The target is the ATP-dependent Lon protease from Methylobacterium, possibly a single domain of it: MNQLRLNVDLCDLAPTFRLWRHDIVHEADTAVALAAIAGGCEPSPETLARAPVLQAWRQTTNWFRQTVLAGIVSEHPTLADGLIRTSALRAIAIDLAWARTSTRFYRLGEPDILDAGAR

The starting binder is a nanobody (VHH): QVQLVESGGGLVQPGGSLRLSCAASGFTFSNTAFGWYRQAPGKQRELVARFVSPDRTNYADSVKGRFTISGDNAKNTVYLQMNSLKPEDTAVYYCNAEDRYYEFPEREGGYWGQGTQVTVSS

The predicted pose of the binder on its target:
């Protein structure tokens, strides 16, 4: 029964529930990105060139008990330059060159020195 | 597209009750942390209560046992039931929302309503 769908009604689920379109887009894009990372693929130079830059960044926690990054953003597609807080951190490069959040990749600059001492 | 509108404020005597409402359009409740903050004249804005779906709440020590935050997803509304009101509760009350998927200016802390005045006075 490897190909048996659990429920024929599952094939029709699209008309039986609604997800916010914003949520679906981010979840699907993040699932693809994380699958590639888990398979050993780093984001391409083209992908990173389009990513915003996060400077003086630090880890903190959101109200959902998820780790997020706070930092000074530039080149963000929708936010003005300045201090932001990201969506949940999902992956970070070992060399700290980039991070993937639930919404996008970031190129990382230097971490915040004051908070780096406490981490 | 997203909007927070507070209502239900007013003048009440000490010991009285009020229920504040925050109409929260454009938000997905399971992906949003809602909160009530207040700001008294000459004081900094402070967290009063936070609701994180489905059932987590946090309260400032000064309101524990007197205030209850709740959400009604069907009505897209967050409530603050305020009982045993004291003159110290006099403030403008603000609804706040932080979506888990949105990135936002840290200084602003998500989305804010315009506020509703609560005055507790004899």
């Amino acid at each position: 029964m490897n190909q048996l769908r659990l429920n024929v009604d599952l094939c029709d689920l699209a008309p039986t529930f609604r997800l916010w379109r914003h949520d679906i887009v981010h979840e699907a894009d993040t699932a693809v990105a994380l699958a590639a990372i888990a398979g050993g693929c780093e984001p391409s130079p083209e992908t990173l060139a389009r990513a915003p830059v996060l400077q003086a960044w630090r880890q903190t926690t959101n109200w959902f008990r998820q780790t997020v990054l706070a930092g000074i953003v530039s080149e963000h597609p929708t936010l003005a330059d300045g201090l932001i807080r990201t969506s949940a951190l999902r992956a970070i490069a070992i060399d700290l060159a980039w991070a993937r959040t639930s919404t996008r990749f970031y190129r990382l600059g230097e971490p915040d020195i004051l908070d780096a001492g406490a981490r | 597209q997203v909007q927070l509108v507070e209502s239900g404020g007013g003048l009440v005597q000490p010991g009285g009750s009020l229920r504040l409402s925050c109409a929260a359009s454009g938000f997905t409740f399971s992906n949003t942390a809602f909160g009530w903050y207040r700001q008294a004249p000459g004081k900094q804005r402070e967290l009063v209560a936070r609701f994180v779906s489905p059932d987590r709440t946090n309260y400032a020590d000064s309101v524990k046992g007197r205030f209850t935050i709740s959400g009604d997803n069907a009505k897209n509304t967050v409530y603050l039931q305020m009982n045993s009101l004291k003159p110290e509760d006099t403030a403008v009350y603000y609804c706040n929302a932080e979506d888990r998927y949105y990135e936002f200016p840290e200084r602003e802390g998500g989305y804010w309503g315009q506020g509703t005045q609560v005055t507790v006075s004899s």

The site centres on target strands carrying R58, R65, L83 to R85, R104 and Y106, with loops supplying W63, F64, H76, T86 and S87. At the start, binder side chains from all three CDRs and the framework gather around W63 and F64. CDR3 also runs along target L83 and R85, and both CDR1 and CDR3 reach the target stretch from W20 to E27. Numbering is sequential along each chain, not by an antibody scheme.

All structures and binding outcomes here are computed predictions, and none comes from an experiment. Each candidate is compared with the reference, the best design so far, which at first is the starting nanobody.

The first candidate, Y101P in CDR3, has much lower predicted affinity. In the reference, the tyrosine lies against target D23, H26, E27 and S102 and hydrogen-bonds to E27. With proline the complex cannot be placed reliably. Proline removes the backbone NH and restricts the loop's shape, which may matter more than losing the aromatic ring.

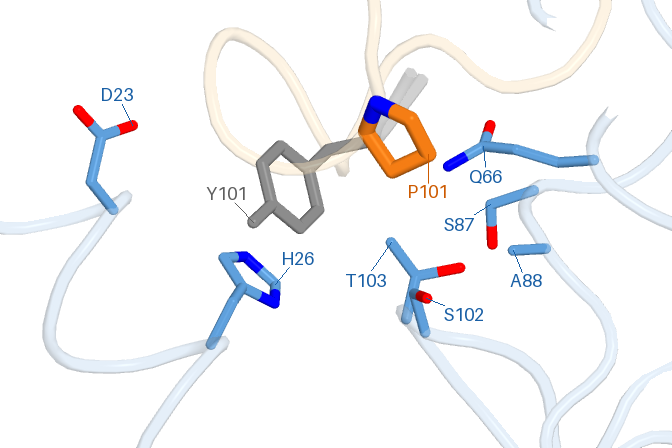
Y101P near target D23, H26, S102 and T103, with the old side chain gray, the new one orange and target residues blue. Dashes in these pictures mark polar contacts in a single prediction; the text counts only contacts that most of the models share.

V52M, in CDR2, is expected to hurt. The valine rests on target F64, whereas the methionine variant has no dependable binding geometry. Both side chains are hydrophobic, so the longer, more flexible one may simply fit poorly beside the ring.

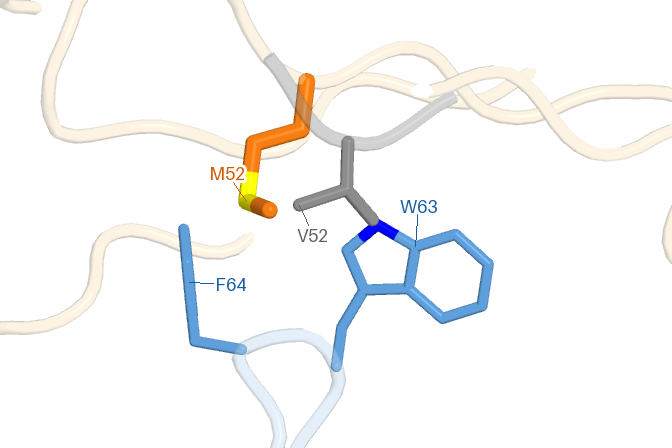
V52M beside target W63 and F64.

R56L leaves predicted affinity about where it is. This CDR2 arginine hydrogen-bonds to the backbone of target W63 and lies against R65, bringing like charges together. Leucine keeps the R65 contact while shedding both the hydrogen bond and the charge, and these effects plausibly cancel. The reference keeps its arginine.

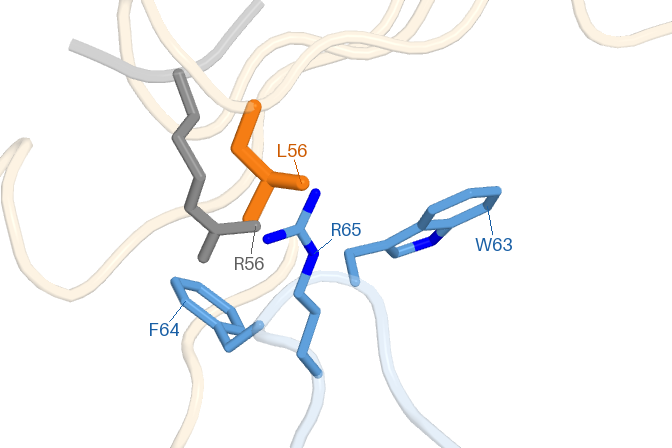
R56L with target W63, F64 and R65.

Predicted affinity falls with E103M. The CDR3 glutamate sits in a polar pocket, where it hydrogen-bonds to target H76, T103 and Y106 and forms a salt bridge with R104. The variant's placement is uncertain. Methionine is similar in length but uncharged and a poor hydrogen-bond partner, which suggests that the pocket depends on the carboxylate.

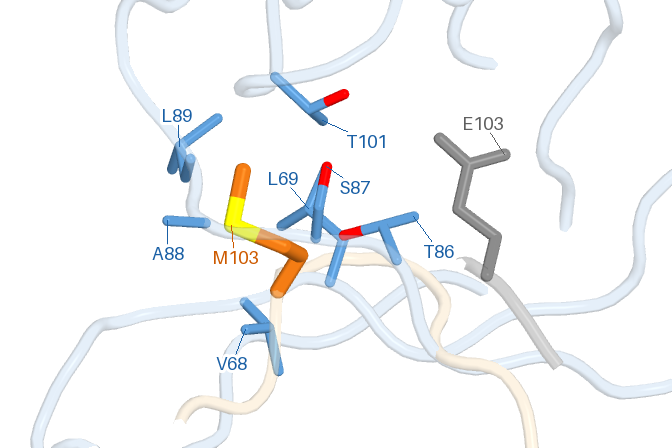
E103M laid onto the reference pose, near target T86, S87, A88 and L89.

The pair A33G/E106L is also expected to hurt. A33, in CDR1, touches target W63 and F64, while E106, in CDR3, makes a backbone hydrogen bond with target L83 and a salt bridge with R85. No trustworthy arrangement emerges for the variant. Losing either the alanine's methyl group or the glutamate's charge could be responsible, and this candidate cannot separate them.

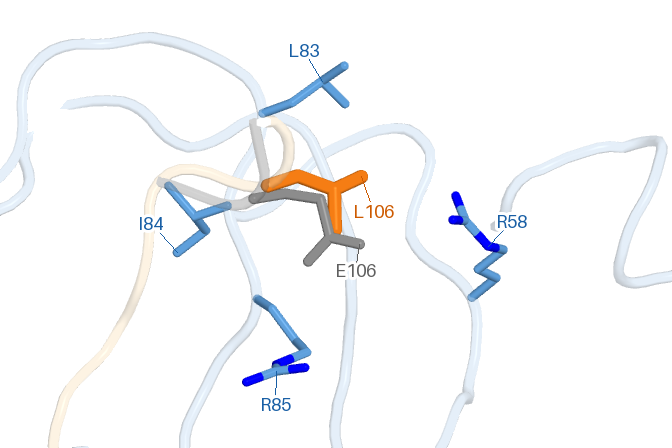
E106L with target R58, L83, I84 and R85.

With R50I, in CDR2, predicted affinity is higher. Both side chains lie against target W63, but a compact hydrocarbon probably suits the indole here better than a long, charged arginine. Contacts also appear in CDR3: the Y101 backbone hydrogen-bonds to target T103, E103 settles against that same threonine, and E106 against target R85. The loop may be seated more closely as a result. R50I is carried into the reference.

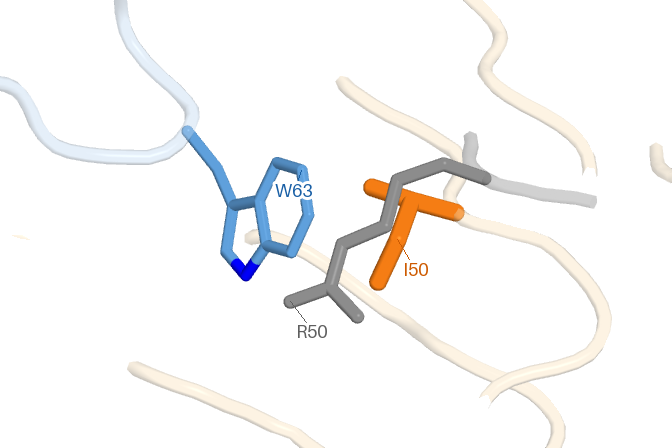
R50I next to target W63.

R56I makes no appreciable difference to predicted binding. Like leucine, isoleucine stays against target R65 while giving up the hydrogen bond to W63 and the like-charge pairing. Elsewhere, binder N58 comes to touch target W63, and binder Y101 leaves target D23. The exchange again looks even, and the replacement is not kept.

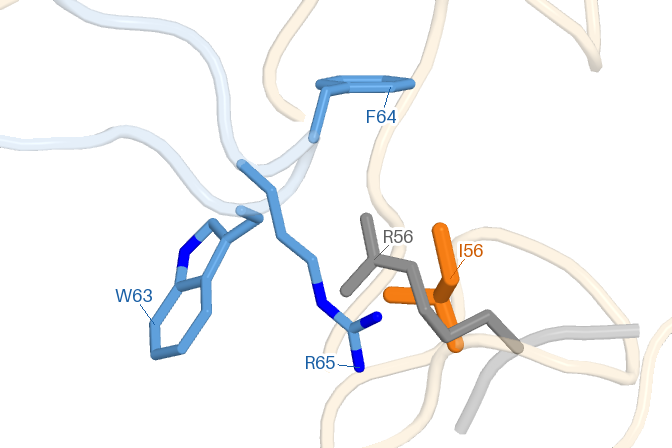
R56I with target W63, F64 and R65.

T32I/I50G is expected to hurt badly. In the reference, T32 of CDR1 only grazes target F64, while I50 covers part of W63. The variant has no well-defined position on the target. Glycine strips away the side chain that meets the tryptophan, making it the likelier cause, though this pair alone cannot establish that.

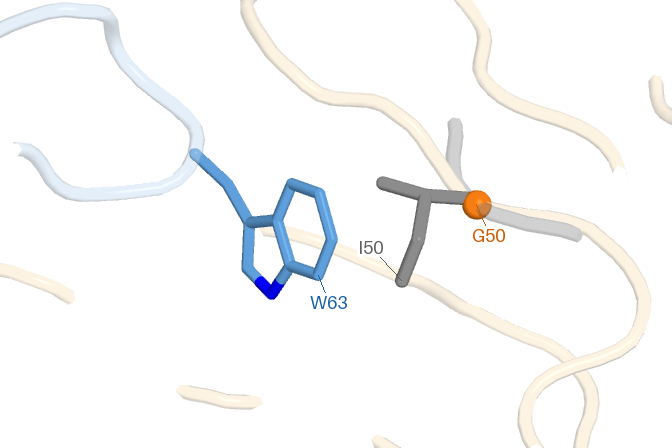
I50G laid onto the reference pose, beside target W63.

For Y101N/E103D, predicted affinity is much higher. Asparagine gives up the tyrosine's contacts with target D23, H26, E27 and S102, along with its backbone bond to T103, and only brushes S87 and T103. Binder N31 also loses its hydrogen bond to target D23. The aspartate keeps the bonds to target H76 and Y106 and the salt bridge with R104, and trades the T103 hydrogen bond for one to the S87 backbone.

The shorter acid may fit the pocket more snugly, or the smaller residue at 101 may let CDR3 settle. Neither replacement is tested alone, so the gain belongs to the pair, and both enter the reference. The contacts around target D23 appear dispensable, which supports a backbone explanation for the earlier proline result.

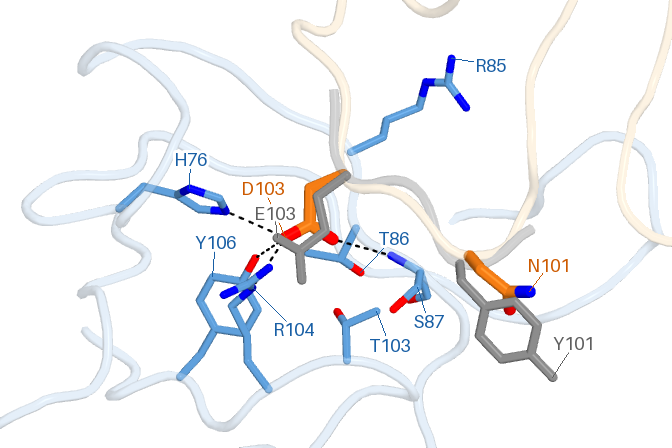
Y101N/E103D with target H76, T86, S87, T103, R104 and Y106.

Predicted affinity holds steady with A33S/R100K. Serine still meets target W63 and F64, and the CDR3 lysine lies on F64 as the arginine does. Binder N58 picks up a contact with target W63. Both replacements are conservative, one staying small and the other long and positive, which probably explains the tolerance. Neither is adopted.

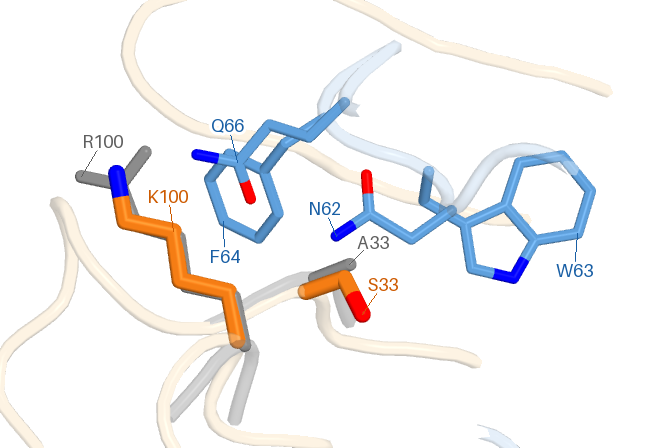
A33S/R100K with target N62, W63, F64 and Q66.

I50Y lowers predicted affinity. Tyrosine contacts target W63 just as isoleucine does, so the contacts alone do not explain the loss. Taken with the arginine and glycine variants, the result suggests that this position suits a medium-sized aliphatic group, and that a bulky ring fits less well. Isoleucine stays.

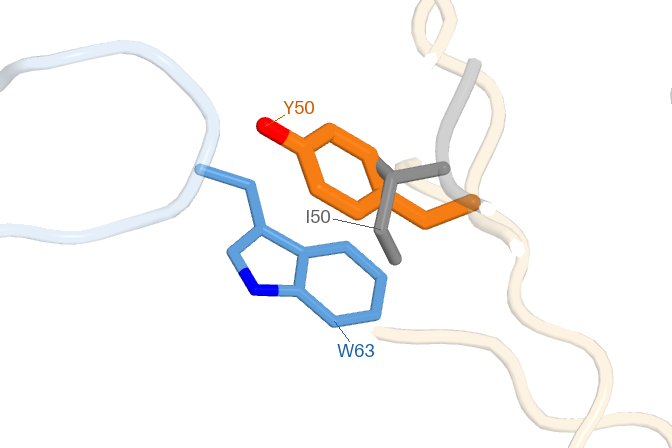
I50Y next to target W63.

A large drop in predicted affinity follows R56E/D103I, and the complex can no longer be modelled with confidence. Glutamate at 56 might in principle pair with target R65, but isoleucine at 103 cannot reproduce the aspartate's polar bonds to target H76, S87, R104 and Y106. Given the E103M result, the missing carboxylate is the stronger suspect. The effect of R56E alone remains unknown.

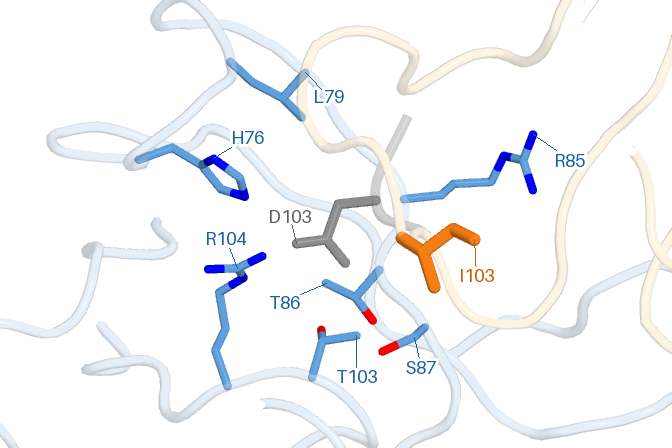
D103I laid onto the reference pose, among target H76, T86, S87, T103 and R104.

R56K/N101G is expected to hurt. Lysine keeps the positive charge but makes no lasting contact with the target, losing both the W63 hydrogen bond and the R65 packing that even leucine and isoleucine preserve. Glycine at 101 just skims target T103, no longer reaches S87, and may loosen the loop. Either replacement could account for the decline.

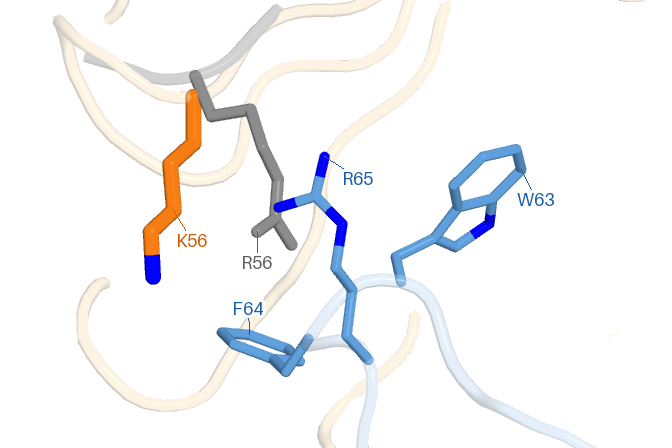
R56K with target W63, F64 and R65.

On its own, T32I is predicted to be neutral and is not retained. Isoleucine, like threonine, makes only glancing contact with target F64, and binder N58 again touches target W63. This points toward I50G as the cause of the earlier T32I/I50G loss, although the reference has changed since then.

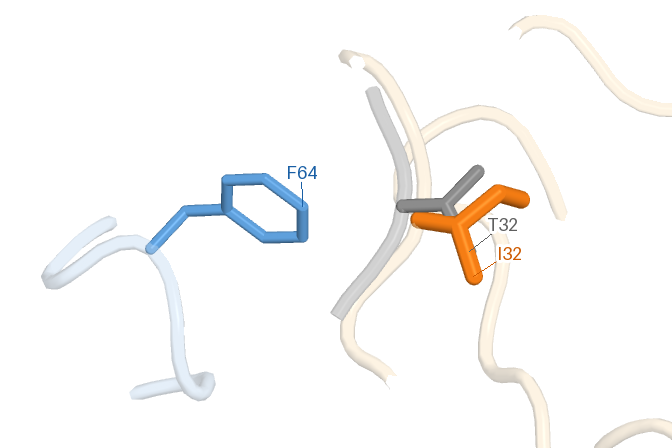
T32I beside target F64.

Predicted affinity is lower for F104M, in CDR3. In the current reference, the phenylalanine's steady contact is a backbone-to-backbone hydrogen bond with target R85. Methionine keeps that bond and adds packing against R85, so the contacts do not account for the decline. A rigid ring may support the loop better than a flexible chain.

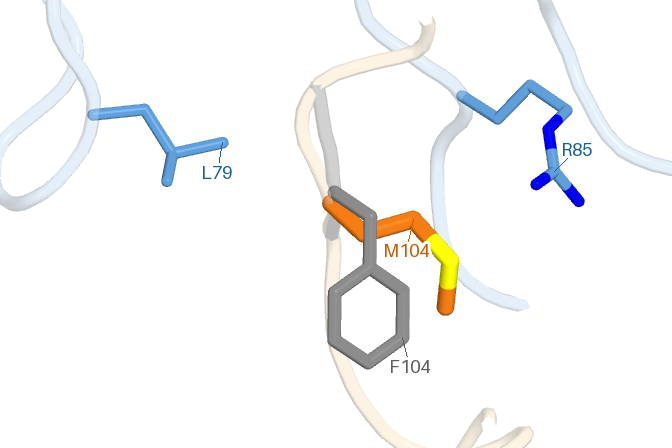
F104M with target L79 and R85.

F104Y is expected to help, and it joins the reference. The backbone bond to target R85 persists and no new contact appears, leaving the reason uncertain. Tyrosine preserves the ring that methionine lacks, and its hydroxyl may suit a partly exposed position near a charged side chain.

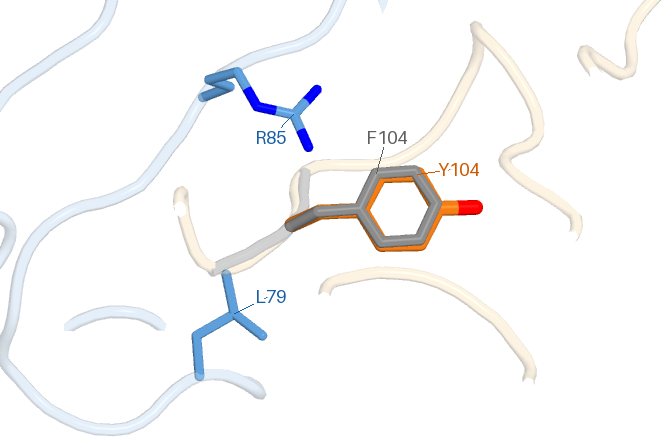
F104Y with target L79 and R85.

The best design overall carries R50I/Y101N/E103D/F104Y, with a confidently modelled interface and much higher predicted affinity than the starting nanobody: QVQLVESGGGLVQPGGSLRLSCAASGFTFSNTAFGWYRQAPGKQRELVAIFVSPDRTNYADSVKGRFTISGDNAKNTVYLQMNSLKPEDTAVYYCNAEDRNYDYPEREGGYWGQGTQVTVSS

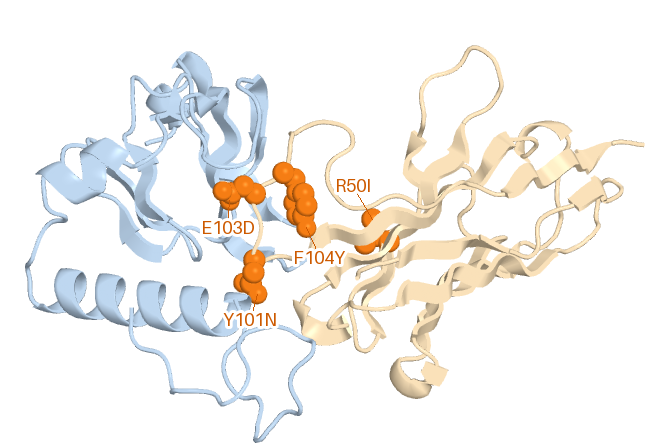
The whole final complex, with the target pale blue, the binder pale orange and the side chains that differ from the start as orange spheres.

The predictions favor a binder that combines close packing around target W63 and F64 with an acidic CDR3. Binder A33, L47, I50, V52 and R100 surround those aromatic rings. The preferred side chains are small at 33, medium-sized and aliphatic at 50, and compact at 52, with a long basic residue accommodated at 100. Position 56 accepts arginine, leucine or isoleucine, all of which stay against target R65.

In CDR3, the predictions favor a carboxylate at 103 facing target H76, R104 and Y106, best as aspartate paired with asparagine at 101. An aromatic residue is preferred at 104, tyrosine above phenylalanine, with its backbone bonded to target R85. Binder E98 forms a salt bridge with target R85, and binder E106 forms one with target R58 while pairing with the L83 backbone, though neither acid is tested alone.

The replacements to avoid, on these predictions, are proline at 101, hydrophobic residues at 103, methionine at 52 or 104, and tyrosine or probably glycine at 50. Contact with the target stretch from W20 to E27 appears unnecessary, since the best design does without it.